Target, a DUF2442 domain-containing protein: MAAPRLKITALRAAIPFKLSVSFSDGTHGVFNAAPMLAERGEGTEPLRDRGYFAKVELVNGRPIWPNYFDISPQWLQEEMERRGELERPKPPRRSLGSA

Starting binder, a nanobody (VHH): QVQLQESGGGSVQPGGSLTLSCAASGYTGSSYIMGWFRQAPGKENEGVAAIFLDDGSTTYADSVKGRFTISRDNAKDTVYLRMNSLKPEDTAIYYCASLRSGYGSRGYRRYWGQGTQVTVSS

Co-folded model of the target and the binder:
Amino acid sequence: MAAPRLKITALRAAIPFKLSVSFSDGTHGVFNAAPMLAERGEGTEPLRDRGYFAKVELVNGRPIWPNYFDISPQWLQEEMERRGELERPKPPRRSLGSA
Amino acid sequence: QVQLQESGGGSVQPGGSLTLSCAASGYTGSSYIMGWFRQAPGKENEGVAAIFLDDGSTTYADSVKGRFTISRDNAKDTVYLRMNSLKPEDTAIYYCASLRSGYGSRGYRRYWGQGTQVTVSS
Repeated sequence: MAAPRLKITALRAAIPFKLSVSFSDGTHGVFNAAPMLAERGEGTEPLRDRGYFAKVELVNGRPIWPNYFDISPQWLQEEMERRGELERPKPPRRSLGSA
Repeated sequence: QVQLQESGGGSVQPGGSLTLSCAASGYTGSSYIMGWFRQAPGKENEGVAAIFLDDGSTTYADSVKGRFTISRDNAKDTVYLRMNSLKPEDTAIYYCASLRSGYGSRGYRRYWGQGTQVTVSS
């Protein structure tokens, strides 16, 4: 049985070059995109303009810019975790039978 | 290698319609975005419409919403752009693009077609 595909459920661009992100598994945080943009990968140059960066949209759980640059939600979550940018939801009051 | 073949461009009067198609070959099983960009004389390249091939989600530039529809043939790697209510401002070279979806995925790459001219004039 395959696990549900990880999706972004809330997304907002923040200055400078940051993304406030919530994931479908309850994790969330603020991604600093500046290192990604500095790598000068294909499609990243327009994103170095703050106005353009802010045009990101959430399309079916994926961030996408007007030039159709997009980011894998799985890669993004893993990268945020590695950088210490990811917060897990606080445990619920688990005495009540969370599976 | 992904190869893209565009067709369907031409000249039309304002209010007319055209359908562009883009056939792609050489996919290696990765998820892709297919879409259309356009470049008008003296203007920068702009995205027009895109479709995610894995789930069919679409996005459109505001300037074309309600007039243009992107769609795909599920049996083939072919994407269509139906353009209705064409305006002189839609005159441009239209480029098909295919992008492996998801920065950070191995094999991220963008592929471009040769372009097809759309001219809307009286």

The site on the target centres on a loop running from P66 to S72, flanked by strand residues V59, R62 and I64 and helical residues M36, E39 and W75. Initially, the binder's CDR2 faces the strands, its framework meets target Y68, and CDR3 lies across the loop and helices. Residues are numbered sequentially along each chain, not by an antibody scheme.

All structures and outcomes here are computational predictions, assessed at the interface, rather than measurements. Each design is compared with the parent sequence, the best one up to that point.

## Design 1: Y103→R

Binder Y103, in CDR3, lies against target M36, F69, I71 and W75 and hydrogen-bonds to E39. With arginine, the design ranks better and becomes the parent sequence. R103 keeps most of that packing and the backbone bonds to target D70 and S72, and forms a salt bridge with E39. A long side chain with a positive tip probably suits this greasy patch with an acidic edge.

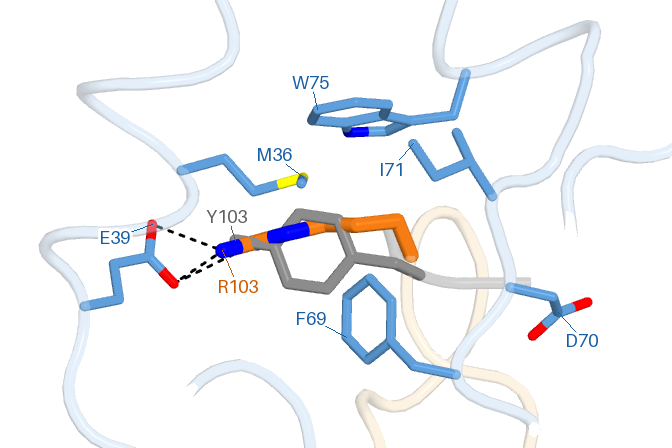
Y103→R near target M36, E39, I71 and W75, with the old side chain gray, the new one orange and target residues blue. Throughout, dashed lines are the polar contacts of just the one model drawn; the text follows the consensus of the predictions, so the two can differ.

## Design 2: S57→T

Binder S57, in CDR2, hydrogen-bonds to target N60. The threonine version ranks worse. T57 loses the bond and only grazes target V59 and N60, perhaps because its added methyl group hinders placement of the hydroxyl.

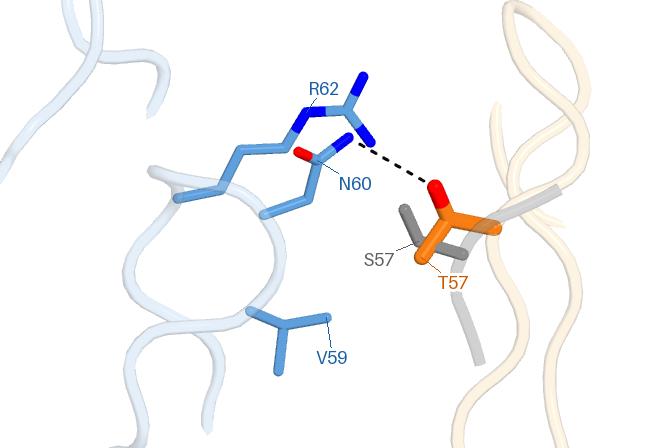
S57→T beside target V59, N60 and R62.

## Design 3: D54→T/D55→E/S57→H

In CDR2, binder D54 and D55 form salt bridges with target R62, while D55 and S57 hydrogen-bond to target N60. The combination ranks far worse, and no reliable binding arrangement is predicted. Disruption of this polar network is plausible, but no single edit can be blamed.

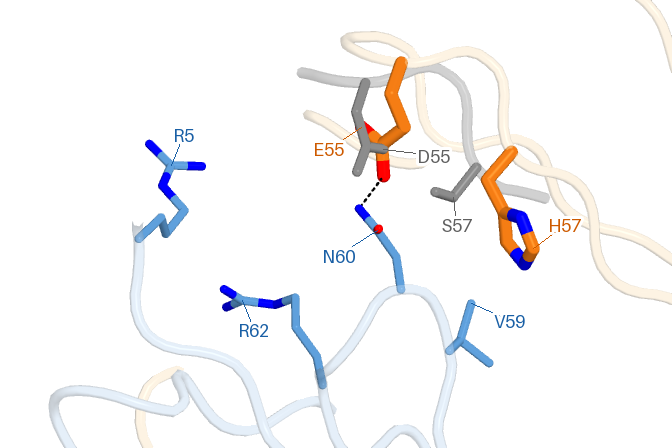
D55→E and S57→H near target R5, V59, N60 and R62.

## Design 4: Y108→W

Binder Y108, in CDR3, rests on target E42, G43 and F69 and hydrogen-bonds to the N67 backbone. Tryptophan ranks better and is carried forward. W108 keeps the packing, extends it to target Y68 and bonds to that residue's backbone instead. An aromatic face seems to suit this surface, and the indole may fit it better than the phenol.

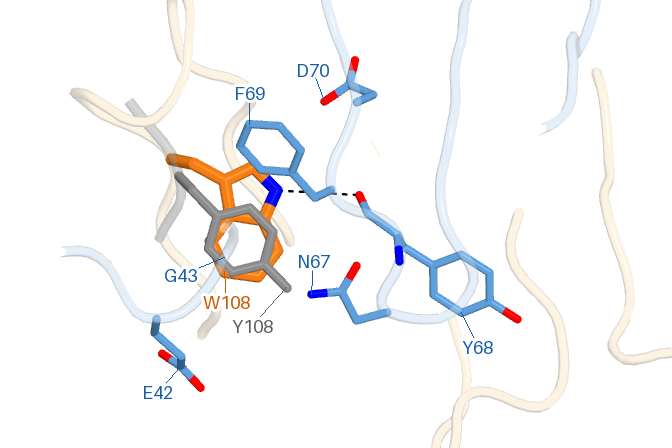
Y108→W among target E42, G43, N67, Y68 and F69.

## Design 5: S57→Q

In the current parent sequence, binder S57 only brushes target V59, N60 and R62. This design ranks far worse. Q57 reaches the target N60 backbone, but binder D54 and D55 both lose their salt bridges with R62. The longer side chain apparently gains its contact at its neighbours' expense.

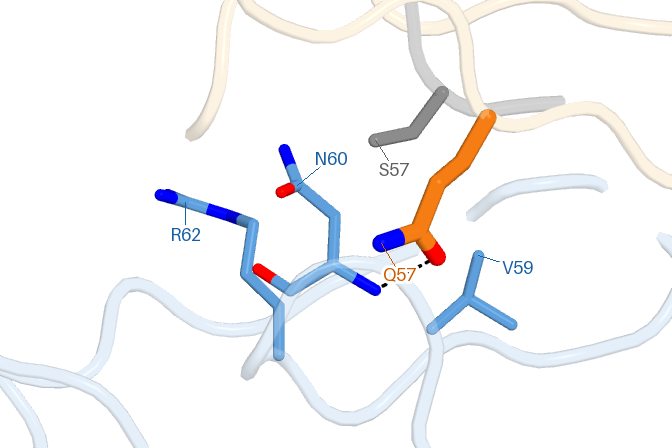
S57→Q with target V59, N60 and R62.

## Design 6: A50→W

Binder A50, in CDR2, sits against target Y68. With tryptophan, the design ranks far worse. W50 contacts and hydrogen-bonds to Y68, but the binder shifts, and the backbones of its framework residues V48 and A49 lose their bonds to that tyrosine. Alanine probably leaves room that Y68 needs.

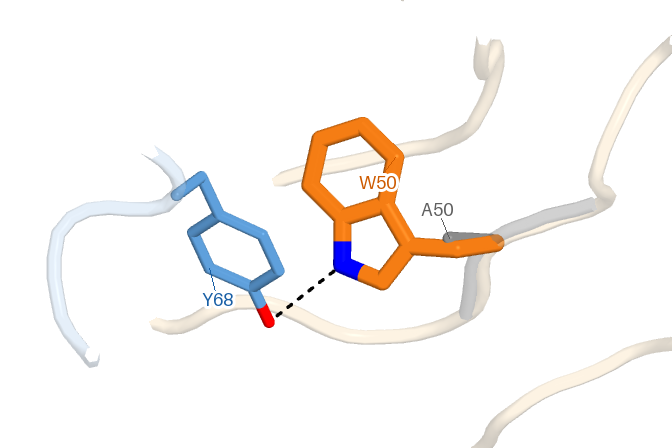
A50→W at target Y68, with the earlier binder overlaid on the new pose.

## Design 7: S105→K

Binder S105, in CDR3, hydrogen-bonds to target E39 and contacts T44 and F69. Lysine ranks worse, even though it forms a salt bridge with E39. It also trades target T44 for M36, suggesting that a short side chain fits here better than a long, charged one.

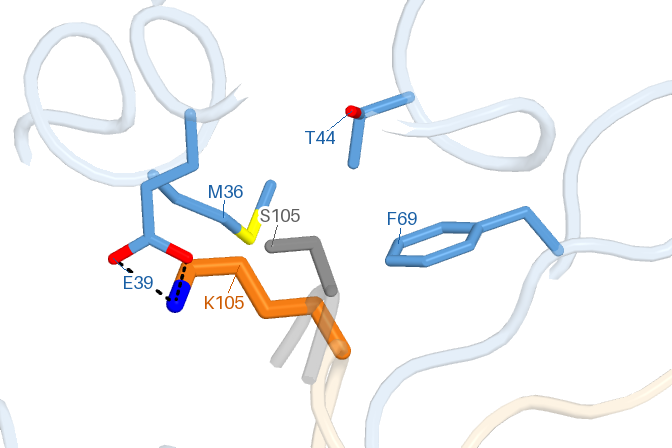
S105→K among target M36, E39, T44 and F69.

## Design 8: D54→Y

Binder D54 pairs with target R62 through a salt bridge. The tyrosine design ranks far worse, and its placement on the target is uncertain. A bulky, neutral ring presumably cannot replace a short carboxylate beside the arginine.

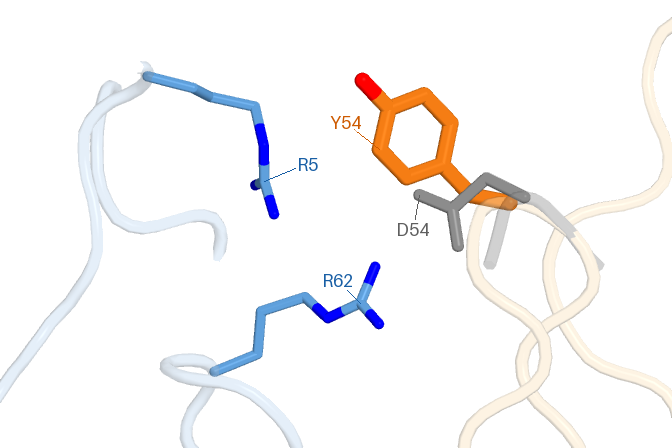
D54→Y overlaid on the parent's pose, near target R5 and R62.

## Design 9: A50→R/T58→S/S105→R

Binder A50 contacts target Y68, T58 in CDR2 grazes target V59, and S105 meets target E39, T44 and F69. Together the edits rank far worse, yielding no dependable model of the complex. Enlarging positions 50 and 105 was unfavourable separately, so either arginine could contribute, but their effects are not isolated.

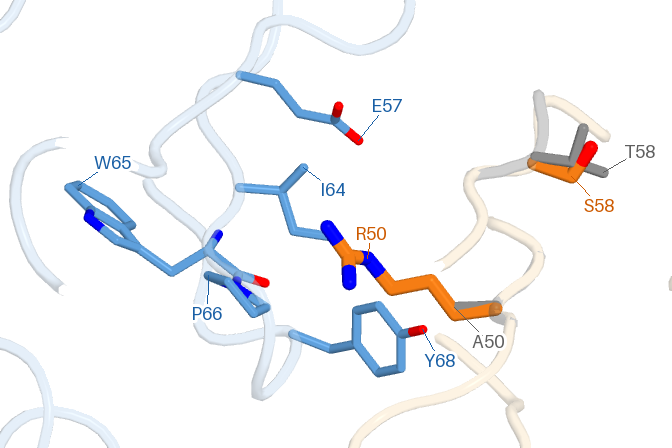
A50→R and T58→S overlaid on the parent's pose, near target E57, I64, P66 and Y68.

## Design 10: R106→L

Binder R106, in CDR3, makes only glancing contact with target E39. The leucine design ranks worse, and L106 has no consistent partner on the target. The contacts explain little, though positive charge near E39 may help.

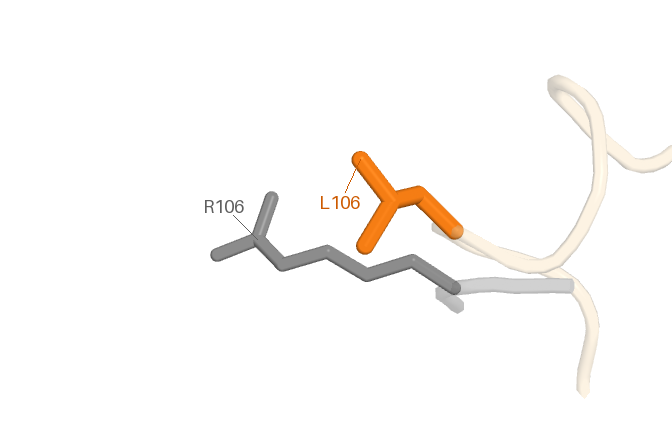
R106→L, with no target residue close enough to be drawn.

## Design 11: G104→P

Binder G104, in CDR3, lightly touches target M36, F69 and W75. Proline ranks better and enters the parent sequence. P104 settles against target W75, while binder G102 gains a backbone bond to target D70. The proline ring may both complement the tryptophan and stiffen the loop in a useful shape.

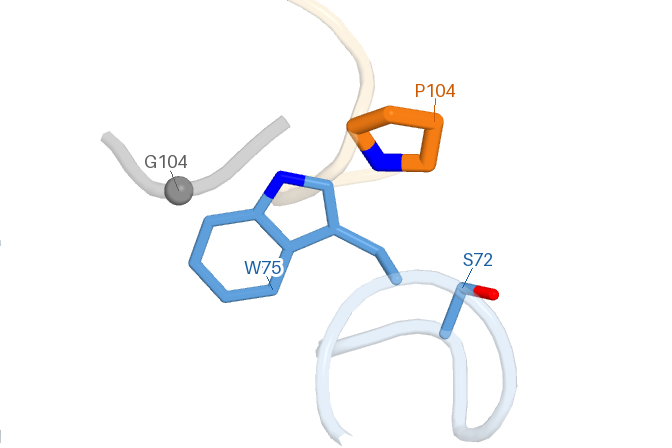
G104→P beside target S72 and W75, with the earlier binder overlaid on the new pose.

## Design 12: R103→S

Binder R103 spans target M36, F69, I71 and W75, pairs with E39, and makes backbone bonds to D70 and S72. Shortening it to serine ranks worse. Only the W75 contact survives, supporting the idea that this position benefits from both reach and charge.

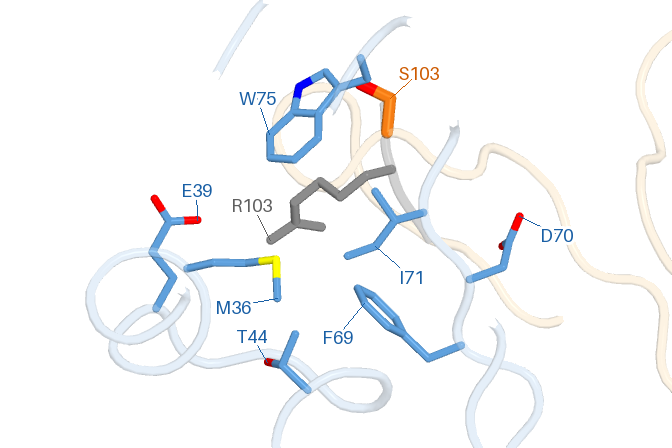
R103→S near target M36, E39, F69, I71 and W75.

## Design 13: L99→Q

Binder L99, in CDR3, skims target N67 and Y68. The glutamine design ranks about the same, so the parent sequence stands. Q99 hydrogen-bonds to the target Y68 backbone, but binder Y32 loses its contacts with target R62 and D70, and binder S57 its bond to N60. Gains and losses may cancel.

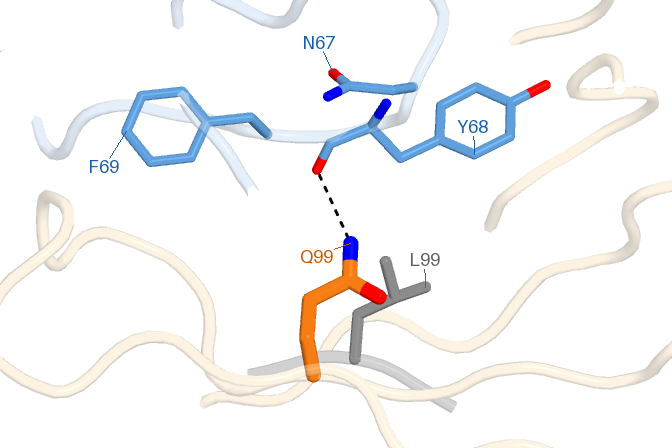
L99→Q beside target N67, Y68 and F69.

## Design 14: D54→E

This edit lengthens binder D54, a salt-bridge partner of target R62, while keeping its charge. It ranks far worse. E54 pairs with target R5 instead, and binder Y32, D55 and S57 also lose their bonds to R62. Charge alone seems insufficient; the carboxylate's position matters too.

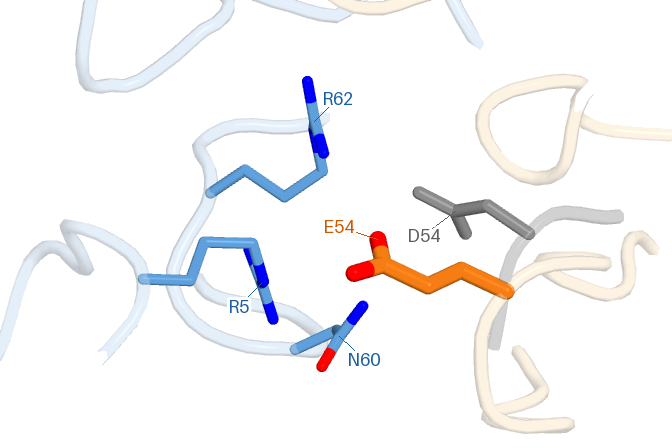
D54→E with target R5, N60 and R62.

## Design 15: G102→R

Binder G102, in CDR3, hydrogen-bonds through its backbone to target D70. Arginine ranks far worse. R102 makes no lasting contact, and neighbouring binder S101 loses its own bond to D70. Glycine likely permits a close approach or backbone shape that arginine cannot.

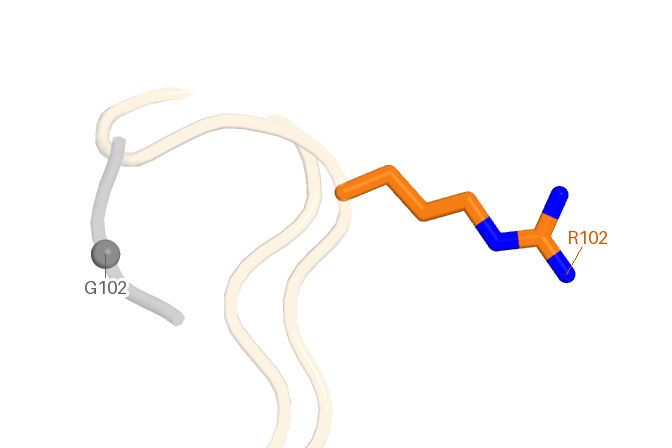
G102→R, with the earlier binder overlaid on the new pose and no target residue close enough to be drawn.

## Design 16: S57→Q

This edit recurs in a parent sequence whose S57 hydrogen-bonds to target N60 and R62. Again it ranks far worse, now without a trustworthy predicted pose. Both results suggest that the CDR2 network tolerates a longer side chain here poorly.

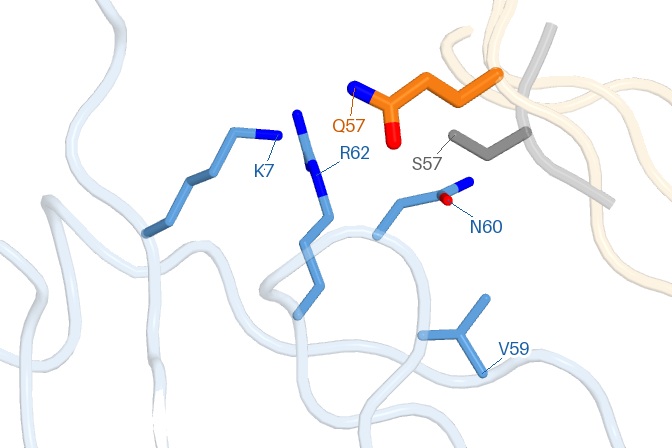
S57→Q near target K7, V59, N60 and R62.

## Design 17: L99→Q/G107→A/W108→F

In CDR3, binder L99 skims target N67 and Y68, G107 has no regular contact, and W108 covers target E42, G43 and F69. The combination ranks better, and all three edits are retained. Q99 bonds to the target Y68 backbone, A107 remains without a partner, and F108 preserves the aromatic packing. Binder S105 and R106 gain contacts with target E39, hinting at a better-seated loop. L99→Q alone made little difference, and no individual edit can be credited.

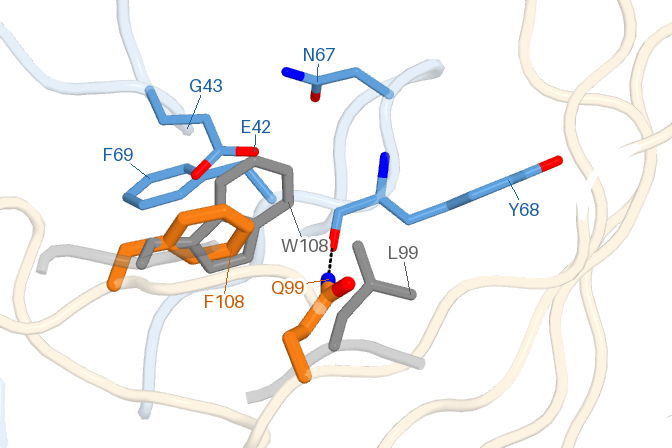
W108→F and L99→Q among target E42, G43, N67, Y68 and F69.

## Design 18: F52→S/S57→Y/R106→K

Binder F52, in CDR2, lies across target V59, R62, I64 and D70; S57 bonds to target R62, and R106 rests on target E39. This design ranks far worse. S52 loses touch with the target, Y57 takes over much of that surface, and K106 stays on E39. Binder D54 loses its salt bridge with R62. Moving the aromatic ring may upset CDR2, though the edits cannot be separated.

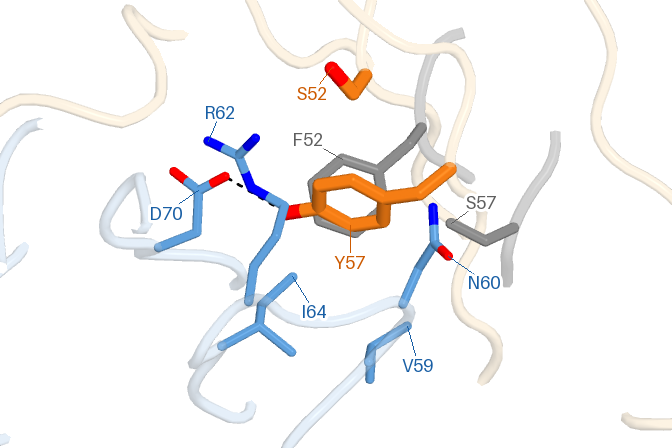
S57→Y and F52→S near target V59, N60, R62, I64 and D70.

## Final sequence and interface preferences

Design 17 is the best overall. It carries L99→Q/Y103→R/G104→P/G107→A/Y108→F, ranks far better than the starting binder, and has a confidently predicted interface.

Final binder: QVQLQESGGGSVQPGGSLTLSCAASGYTGSSYIMGWFRQAPGKENEGVAAIFLDDGSTTYADSVKGRFTISRDNAKDTVYLRMNSLKPEDTAIYYCASQRSGRPSRAFRRYWGQGTQVTVSS

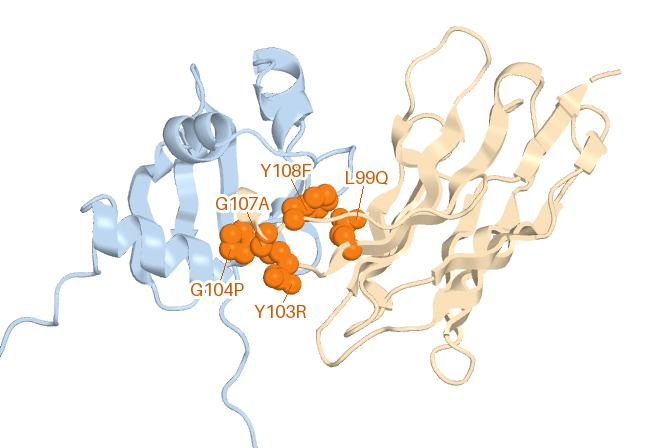
The final complex, with the target pale blue, the binder pale orange and side chains that differ from the start as orange spheres.

The predictions favour preserving CDR2: aspartates at binder positions 54 and 55 and serine at 57 around target N60 and R62, with F52 covering V59 and I64. The evidence for D55 and F52 rests on contacts and combined edits only. Target Y68 appears to need a small residue at binder position 50, leaving it within reach of the framework backbone.

In CDR3, they favour glycine at 102 against target D70, serine at 105 and arginine at 106 near target E39, and tryptophan or phenylalanine at 108 over target E42, G43 and F69. Arginine at 103 and proline at 104 each improve the ranking near target W75, although neither is among the final model's main contacts.

The predictions argue against bulk at binder positions 50, 57, 102 and 105, and against even a conservative lengthening of D54. A new hydrogen bond or salt bridge is not expected to strengthen binding if making it displaces the network already there.